Changing an antibody Fv against a HicA toxin

The target was a bacterial HicA-family toxin, the toxic partner of a toxin–antitoxin addiction module. The site lay mostly on its strands and adjoining loops, where basic side chains sat beside a hydrophobic patch. Nothing was measured in the laboratory: the structures and all effects on binding were computed predictions.

Target sequence: MPSINNISWKLFEKFVVHIGCVFVRQKGSHRMFFKSGLKQPIVIPCHSNKPLMPGVIRNNLKTLGMTPKEFLEIVRYL

Starting Fv: VH: QVQLQQPGAELVKPGASVKLSCKASGYTLALSEINWVKQRPGQGLEWIGNILFGGSFINYNEKFKRKATLTVDTSSSTAYMQLSSLTSDDSAVYYCVRQSLDMPGLGYWGQGTLVTVSA VL: DIVMTQAAPSVSVTPGESVSISCRSSKSLLDDRGNNELYWFLQRPGQSPQLLIYRASNRASGVPDRFSGSGSGTAFTLRISRVEAEDVGVYYCLQDLDYPDTFGAGTKLELK

Predicted structure:
């Protein structure tokens, strides 16, 4: 059962690509994505095989206009 | 045309602080990376840090982490760098530099602010 | 930190001739997409730096075609053909692969 506390950066990246974001660039351990209509880019730390901090996920979901519930429903099938 | 406006000069005393401004036109700071670069007279360029996407991320060169504080005010489209505890080593030109999402590199430079630290 | 080395502090060239400026990095500047995150700037006397070349070999908008960049990994070259008086200044390389961004020390171009 997916949990916001157990999301890898690779899975989160797959999710943002799935919902239509396009990769912009990487600098150091940060990968940046964008799609038309966002007020700011999506930034994903990529330097660890540990799950993303939930705060990172929640901040990016706020930018995407999505709830954690909507996110987890989509991620289950990626 | 994208412009970054910086004041030309600041004269400050040792031990004081100064807050340098960088006013953007033609874009929003929420979609920009604003970098700050130091150049002492007759010397090369040093990257101080950047502030991304209207304040979402801030990165400092370790050399400047206790010297510089980066902020943005998105309502006025202005980025700021505060320099604290000024010494003569802080006398330099300070540039703000924008990188856009669609073009790599530090392509848009302000004219720089000359900070002179003098007793 | 990635160290950027410009071995020549200055170069002299006769107007109309060509010159090359070298830059080396302490680490490969290739990213995971195959781009070299290496940038060249010209700072003319009394002016802000101007971006000339991005990602090692691409000219920035408005830059004359007599400026060209080459190289990959850890070794890069800026070539200036048919040098003109307006090309006088200090040339800097920059890596933008990893934090902190780091510049080379600069190479001053002078006319003979």
């Amino acid at each position: 059962m997916p949990s916001i506390n157990n999301i890898s950066w690779k899975l989160f990246e797959k999710f943002v690509v799935h919902i239509g974001c396009v990769f912009v660039r990487q600098k150091g351990s940060h990968r940046m994505f964008f799609k038309s209509g966002l007020k700011q880019p999506i930034v994903i730390p990529c330097h660890s095989n540990k799950p993303l901090m939930p705060g990172v996920i929640r901040n990016n979901l706020k930018t995407l206009g999505m709830t954690p519930k909507e996110f987890l429903e989509i991620v289950r099938y990626l | 045309q994208v412009q970054l406006q910086q004041p030309g000069a600041e004269l400050v005393k040792p031990g004081a602080s100064v807050k340098l401004s960088c006013k953007a036109s033609g874009y929003t700071l929420a979609l920009s990376e604003i970098n700050w670069v130091k150049q002492r007279p007759g010397q090369g360029l040093e990257w101080i840090g950047n502030i991304l996407f209207g304040g979402s991320f801030i990165n400092y060169n370790e050399k400047f982490k206790r010297k510089a504080t980066l902020t943005v005010d998105t309502s006025s489209s202005t980025a700021y760098m505060q320099l604290s505890s000024l010494t003569s080593d802080d006398s330099a030109v300070y540039y703000c530099v924008r990188q856009s999402l669609d073009m790599p590199g530090l392509g848009y430079w302000g004219q720089g602010t000359l900070v002179t630290v003098s007793a | 930190d990635i160290v950027m080395t410009q071995a020549a502090p200055s170069v002299s060239v006769t107007p109309g001739e060509s010159v090359s400026i070298s830059c080396r990095s302490s680490k490969s500047l290739l990213d995971d997409r195959g781009n070299n995150e290496l940038y060249w700037f010209l700072q003319r006397p009394g002016q802000s730096p101007q971006l000339l070349i991005y990602r090692a070999s691409n000219r920035a908008s408005g830059v004359p075609d007599r400026f060209s960049g080459s190289g990959s990994g850890t070794a890069f070259t800026l070539r200036i053909s048919r040098v003109e008086a307006e090309d006088v200044g200090v040339y800097y390389c920059l890596q933008d692969l990893d934090y902190p961004d780091t510049f080379g020390a600069g190479t001053k171009l002078e006319l003979k």

Residues are numbered sequentially along each chain, not by an antibody convention. At the start, light-chain CDR1 and CDR3 faced the target's Arg25, Lys27 and Arg31, while the heavy-chain loops covered its Met32, Phe34, Pro41 and Val43. Each variant was made from, and compared with, the best design so far, called the baseline.

The first variant was heavy-chain N50H+F53S, in CDR2. Asn50 had grazed the target's Lys27, and Phe53 had rested on its Met32, Pro41 and Val43. Predicted affinity was essentially unchanged, and the baseline stayed. His50 and Ser53 made only faint contacts, but heavy-chain Leu52 now leaned on Pro41, perhaps making up for the missing ring.

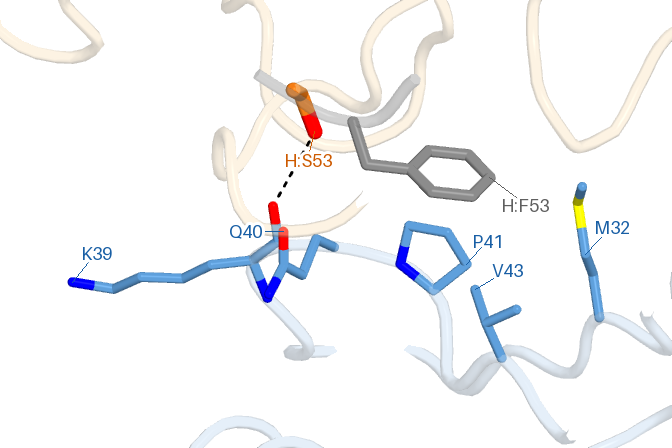
Heavy-chain F53S near the target's Met32, Pro41 and Val43, with the old side chain gray, the new one orange and target residues blue. Throughout, dashed lines are the polar contacts of just the one model drawn; a bond that most other predictions lack is treated as absent in the text.

Light-chain D32E+R55G altered a CDR1 aspartate that formed a salt bridge with the target's Arg31, and a CDR2 arginine with no steady target contact. The variant came out behind in the prediction. It could not be placed reliably on the target, so contacts offered no explanation.

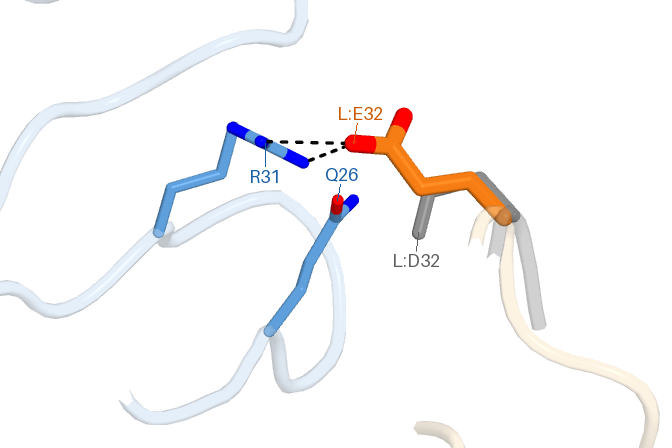
Light-chain D32E beside the target's Gln26 and Arg31.

Next came heavy-chain F53W+S56M with light-chain D101Y. Phe53 had covered the hydrophobic patch, Ser56 had hydrogen-bonded to the target's Gln40, and Asp101, in CDR3, had paired with its Lys27. The calculation strongly disfavored the combination and found no dependable binding arrangement. All three replacements were larger, so crowding was a possible cause, as was the loss of polar contacts.

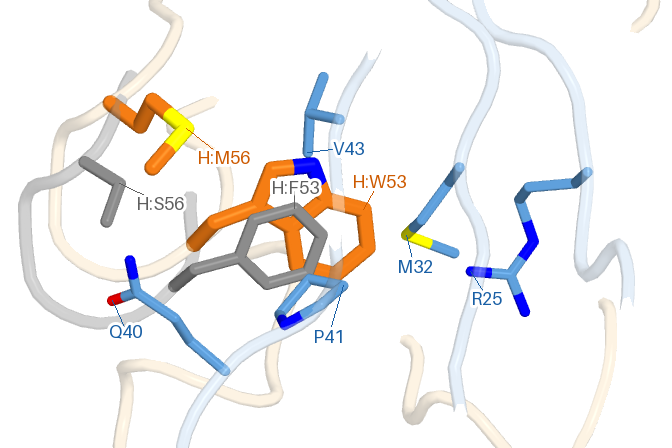
Heavy-chain F53W+S56M near the target's Met32, Gln40, Pro41 and Val43.

Heavy-chain E33L with light-chain Y99R replaced a CDR1 glutamate bridged to the target's Arg25 and a CDR3 tyrosine lying against its Lys27. Predicted affinity decreased sharply, and the complex was too uncertain to read. Removing an acid and adding a base probably suited this positive surface poorly.

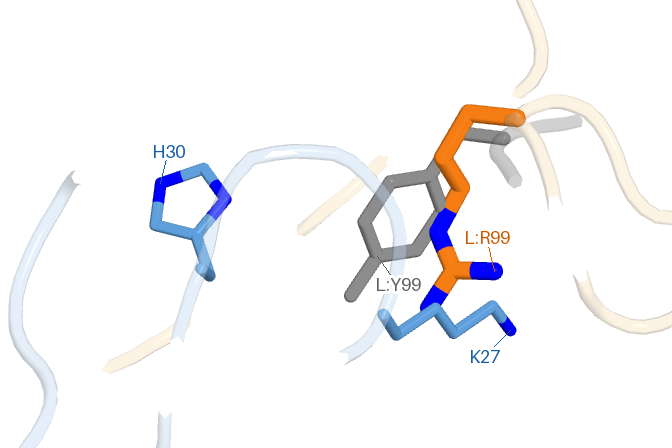
Light-chain Y99R, laid onto the earlier design's pose, by the target's Lys27 and His30.

Heavy-chain F53Y+L101F was combined with light-chain Y99F. Phe53 had sat on the hydrophobic patch, CDR3 Leu101 on the target's Phe34 and Pro41, and Tyr99 on its Lys27. The variant was expected to be a weaker binder. With no trustworthy model of the complex, the effects of adding one hydroxyl, removing another and enlarging the leucine could not be separated.

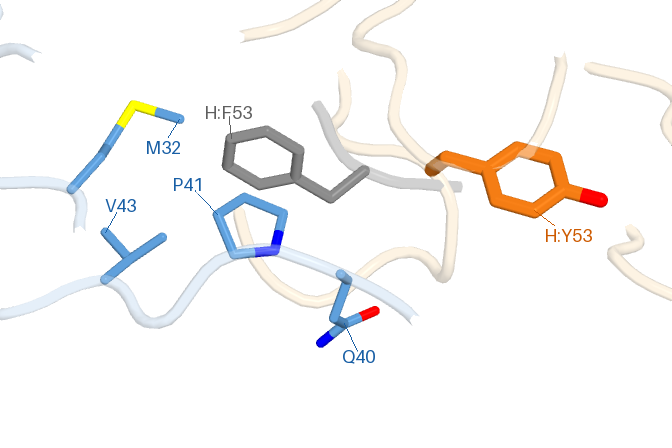
Heavy-chain F53Y near the target's Met32, Gln40, Pro41 and Val43.

In light-chain D32S+Y99E+D101S, the old residues were the aspartates paired with the target's Arg31 and Lys27, and the tyrosine against Lys27. This variant fell far behind in the prediction, again without a well-defined placement. Giving up the ring and both acids together may have left the light chain too little to hold.

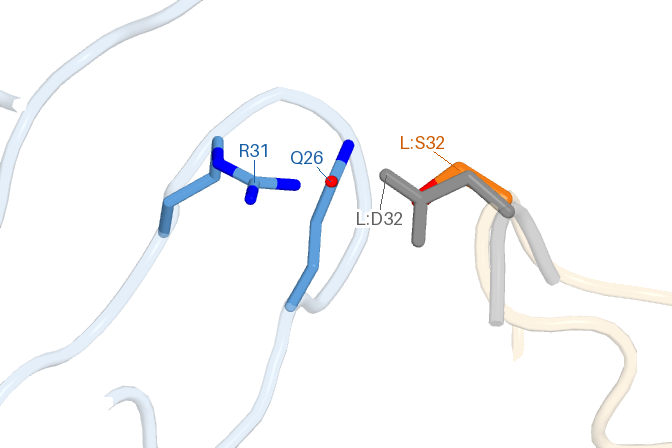
Light-chain D32S, laid onto the earlier design's pose, by the target's Gln26 and Arg31.

Light-chain R33E+D101E changed Arg33, which touched the target's Phe23 but lay close to the like-charged Arg31, and lengthened the acid paired with Lys27. Predicted affinity decreased. Glu33 kept the Phe23 contact and bridged to Arg31, while Glu101 still paired with Lys27. However, the new Glu33 also approached the target's Glu13, and heavy-chain Phe53 lost Val43. The charge reversal may simply have exchanged one repulsion for another.

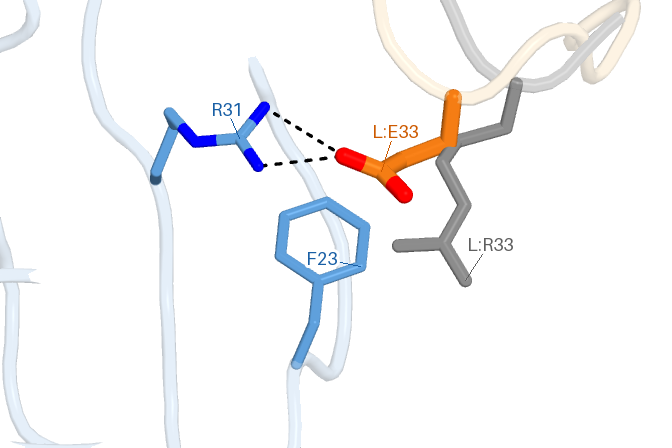
Light-chain R33E beside the target's Phe23 and Arg31.

Heavy-chain L31Y+E33Q with light-chain Y99Q changed residues that had met the target's Phe34, Arg25 and Lys27, respectively. A much weaker binder was expected, and its position on the target remained unresolved. Glutamine has neither glutamate's charge nor tyrosine's flat face, and either loss, or the extra bulk at heavy-chain 31, could have mattered.

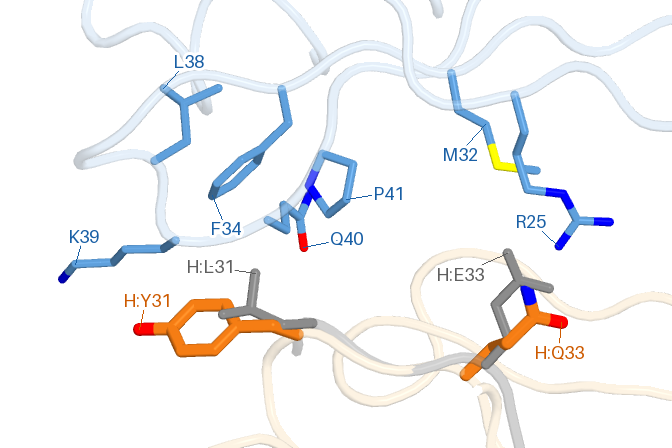
Heavy-chain L31Y+E33Q, laid onto the earlier design's pose, near the target's Arg25, Met32 and Phe34.

Heavy-chain L52F+F57L swapped two side chains within CDR2. Leu52 had only brushed the target's Met32, and Phe57 had no steady contact. Predicted affinity increased, and this variant became the baseline. Phe52 settled on Pro41 and Leu57 on Gln40, Pro41 and Val43, while Phe53 left the patch. The pair probably fitted this surface better, since aromatic rings stack well on proline and leucine can nestle beside valine.

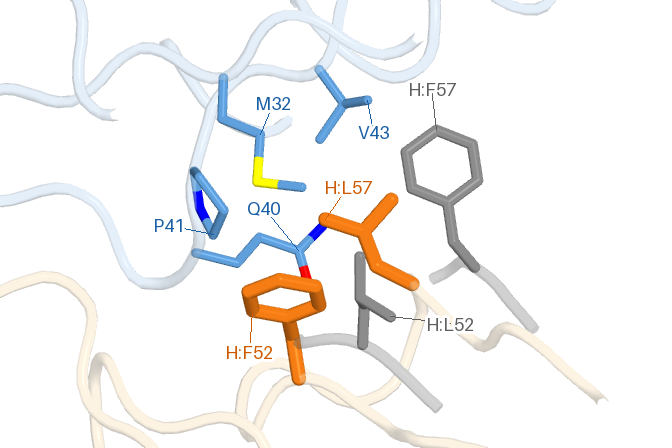
Heavy-chain L52F+F57L near the target's Met32, Gln40, Pro41 and Val43.

On that baseline, light-chain D96E+Y99E changed a CDR3 aspartate bridged to the target's Arg25 and Lys27, along with the tyrosine against Lys27. The calculation disfavored it. Glu96 made only glancing contacts, Glu99 touched Lys27 without a salt bridge, and light-chain Asp98 lost the target's Gly28. Added negative charge evidently was not enough without suitable geometry.

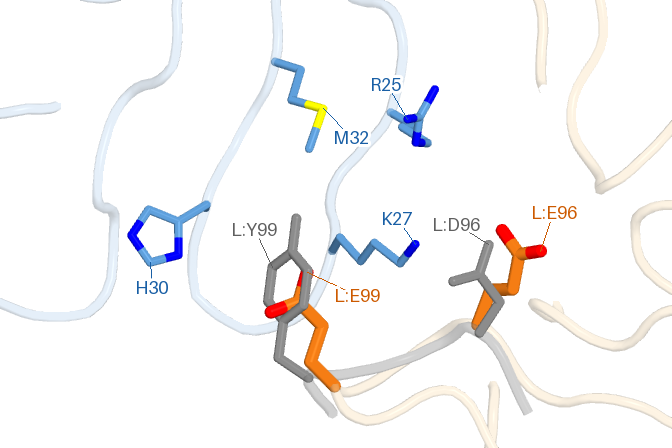
Light-chain D96E+Y99E near the target's Arg25, Lys27 and His30.

Heavy-chain F52Y with light-chain D101Q added a hydroxyl to the ring on the target's Pro41 and neutralized an acid paired with its Lys27. The prediction put this variant behind. Tyr52 stayed on Pro41, and Gln101 touched Lys27 without the salt bridge. Heavy-chain Leu57 lost Gln40 and heavy-chain Leu101 lost Pro41, suggesting a looser fit around the patch.

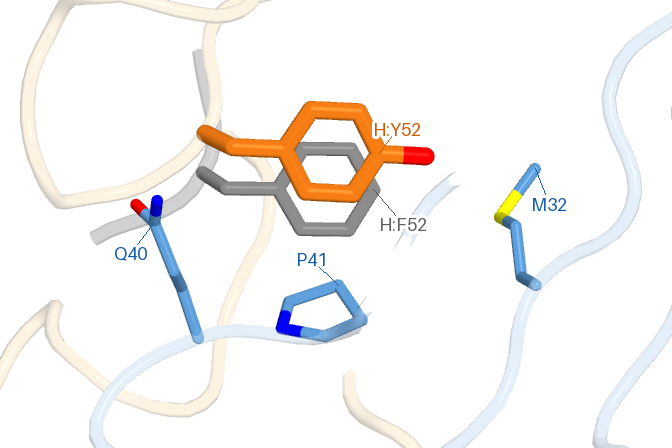
Heavy-chain F52Y near the target's Met32, Gln40 and Pro41.

Heavy-chain F52W+G54K was joined with light-chain D96E. Phe52 had rested on the target's Pro41, Gly54 had skimmed Lys39 and Gln40, and Asp96 had bridged Arg25 and Lys27. Predicted affinity went down. The binder shifted, with Trp52 moving to Met32, Lys54 hardly reaching Gln40, and heavy-chain Leu57 losing Gln40 and Pro41. Glu96 again formed no salt bridges, so both added bulk and the longer acid were plausible causes.

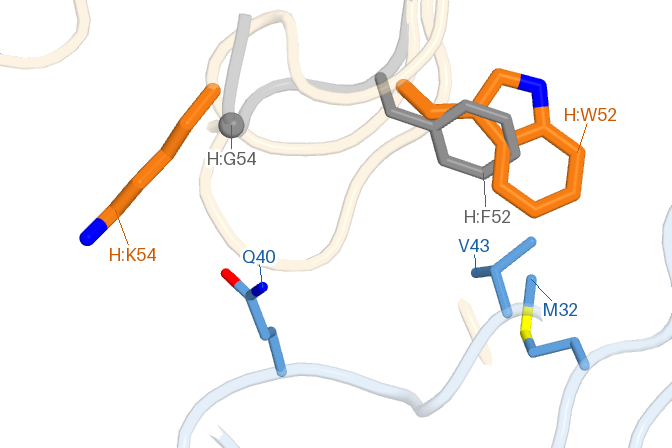
Heavy-chain F52W+G54K near the target's Met32, Gln40 and Val43, with the old binder laid onto the new pose.

Heavy-chain G107F came with light-chain L97F+D101S, all in CDR3 loops. Gly107 had no steady target contact, Leu97 shared a backbone hydrogen bond with the target's Gly28, and Asp101 paired with its Lys27. The variant was expected to be a much stronger binder and became the baseline. Phe107 also made no steady contact, Phe97 kept the backbone bond, and Ser101 hydrogen-bonded to Lys27. Elsewhere, heavy-chain Ala30 gained Phe34 and Lys39, and heavy-chain Ser56 bonded to Asn59, although heavy-chain Leu101 lost Val24.

The changes may have helped indirectly by reseating the loops, but none could be credited alone. D101S had also appeared in a strongly disfavored variant, so its value depended on context or was hidden by its companions.

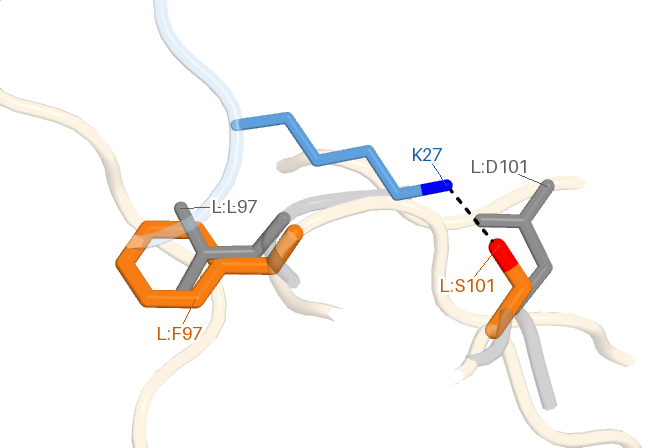
Light-chain L97F+D101S beside the target's Lys27.

Heavy-chain L57H+L101S made two leucines polar. Leu57 had contacted the target's Gln40, Pro41 and Val43, and Leu101 by then lay against Arg25, Met32 and Pro41. The calculation favored the baseline over this variant. His57 kept those neighbors and added a hydrogen bond to the Pro41 backbone, but Ser101 no longer reached Pro41 and heavy-chain Ser56 lost Asn59. The new bond probably could not repay these losses and the thinner hydrophobic cover.

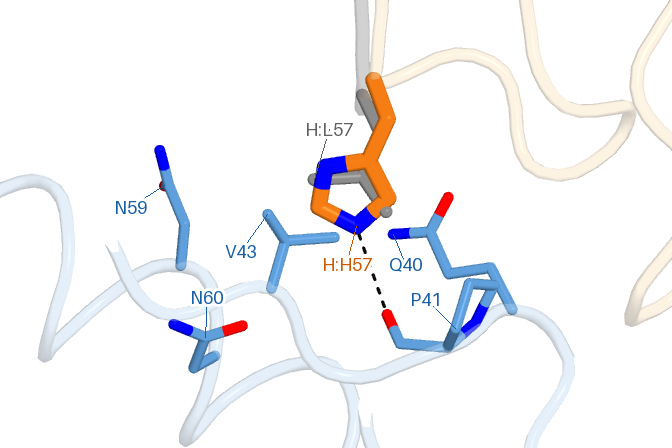
Heavy-chain L57H near the target's Gln40, Pro41, Val43 and Asn59.

Heavy-chain F52L with light-chain Y99E removed the ring on the target's Pro41 and the ring against its Lys27 and His30. Predicted affinity dropped steeply. Leu52 still touched Pro41 and Glu99 still touched Lys27, but Glu99 lost His30 and formed no salt bridge. In the heavy chain, Ala30 lost Lys39, Ser56 lost Asn59 and Leu57 lost Gln40, suggesting that one or both rings had helped seat the wider interface.

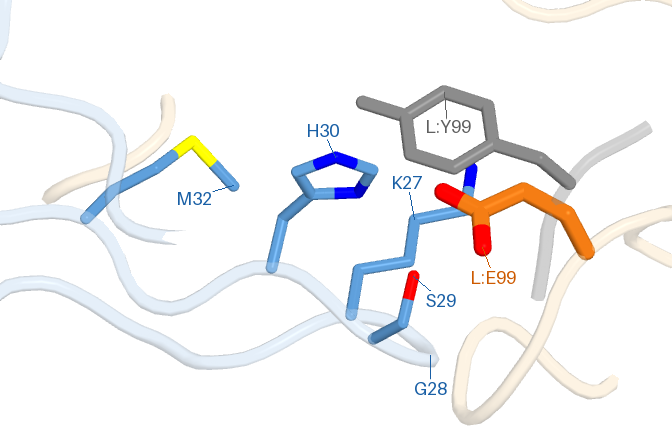
Light-chain Y99E near the target's Lys27, Gly28 and His30.

The best design overall carried heavy-chain L52F+F57L+G107F and light-chain L97F+D101S. It came out far ahead of the start in the prediction, with a moderately confident interface.

Final Fv: VH: QVQLQQPGAELVKPGASVKLSCKASGYTLALSEINWVKQRPGQGLEWIGNIFFGGSLINYNEKFKRKATLTVDTSSSTAYMQLSSLTSDDSAVYYCVRQSLDMPGLFYWGQGTLVTVSA VL: DIVMTQAAPSVSVTPGESVSISCRSSKSLLDDRGNNELYWFLQRPGQSPQLLIYRASNRASGVPDRFSGSGSGTAFTLRISRVEAEDVGVYYCLQDFDYPSTFGAGTKLELK

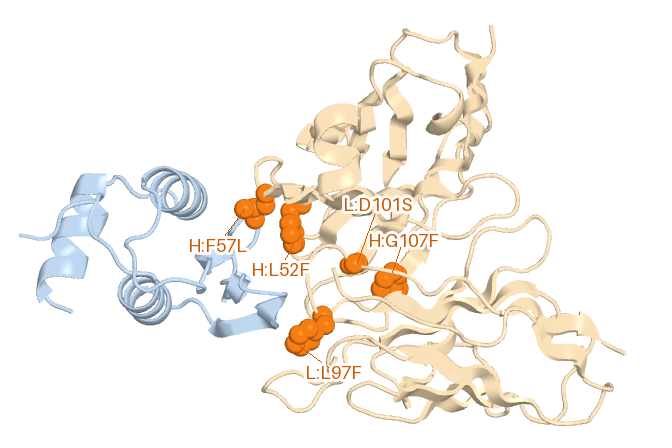
The whole final complex, with the target pale blue, the binder pale orange and side chains that differ from the start as orange spheres.

For the target's hydrophobic patch, the predictions favored nonpolar heavy-chain residues: Phe52 on Pro41, Leu57 across Gln40, Pro41 and Val43, Leu101 against Met32 and Pro41, and Ala30 and Leu31 on Phe34. Small, polar heavy-chain Ser56 supplied hydrogen bonds to Gln40 and Asn59 at the edge.

For the basic stretch, they favored the short acid of light-chain Asp96 bridging Arg25 and Lys27, with light-chain Glu37 also meeting Arg25. Light-chain Tyr99 laid its ring against Lys27 and His30, light-chain Phe97 bonded through its backbone to Gly28, and serine sufficed at light-chain 101.

Variants that replaced light-chain Tyr99, lengthened light-chain Asp96, exchanged heavy-chain Phe52, or made heavy-chain Leu57 and Leu101 polar were all disfavored, as were those removing the acid at heavy-chain 33. Every change came in combination, so these were patterns rather than isolated effects. Overall, the predictions favored a close fit and well-placed charges over simply adding acids or hydrogen bonds.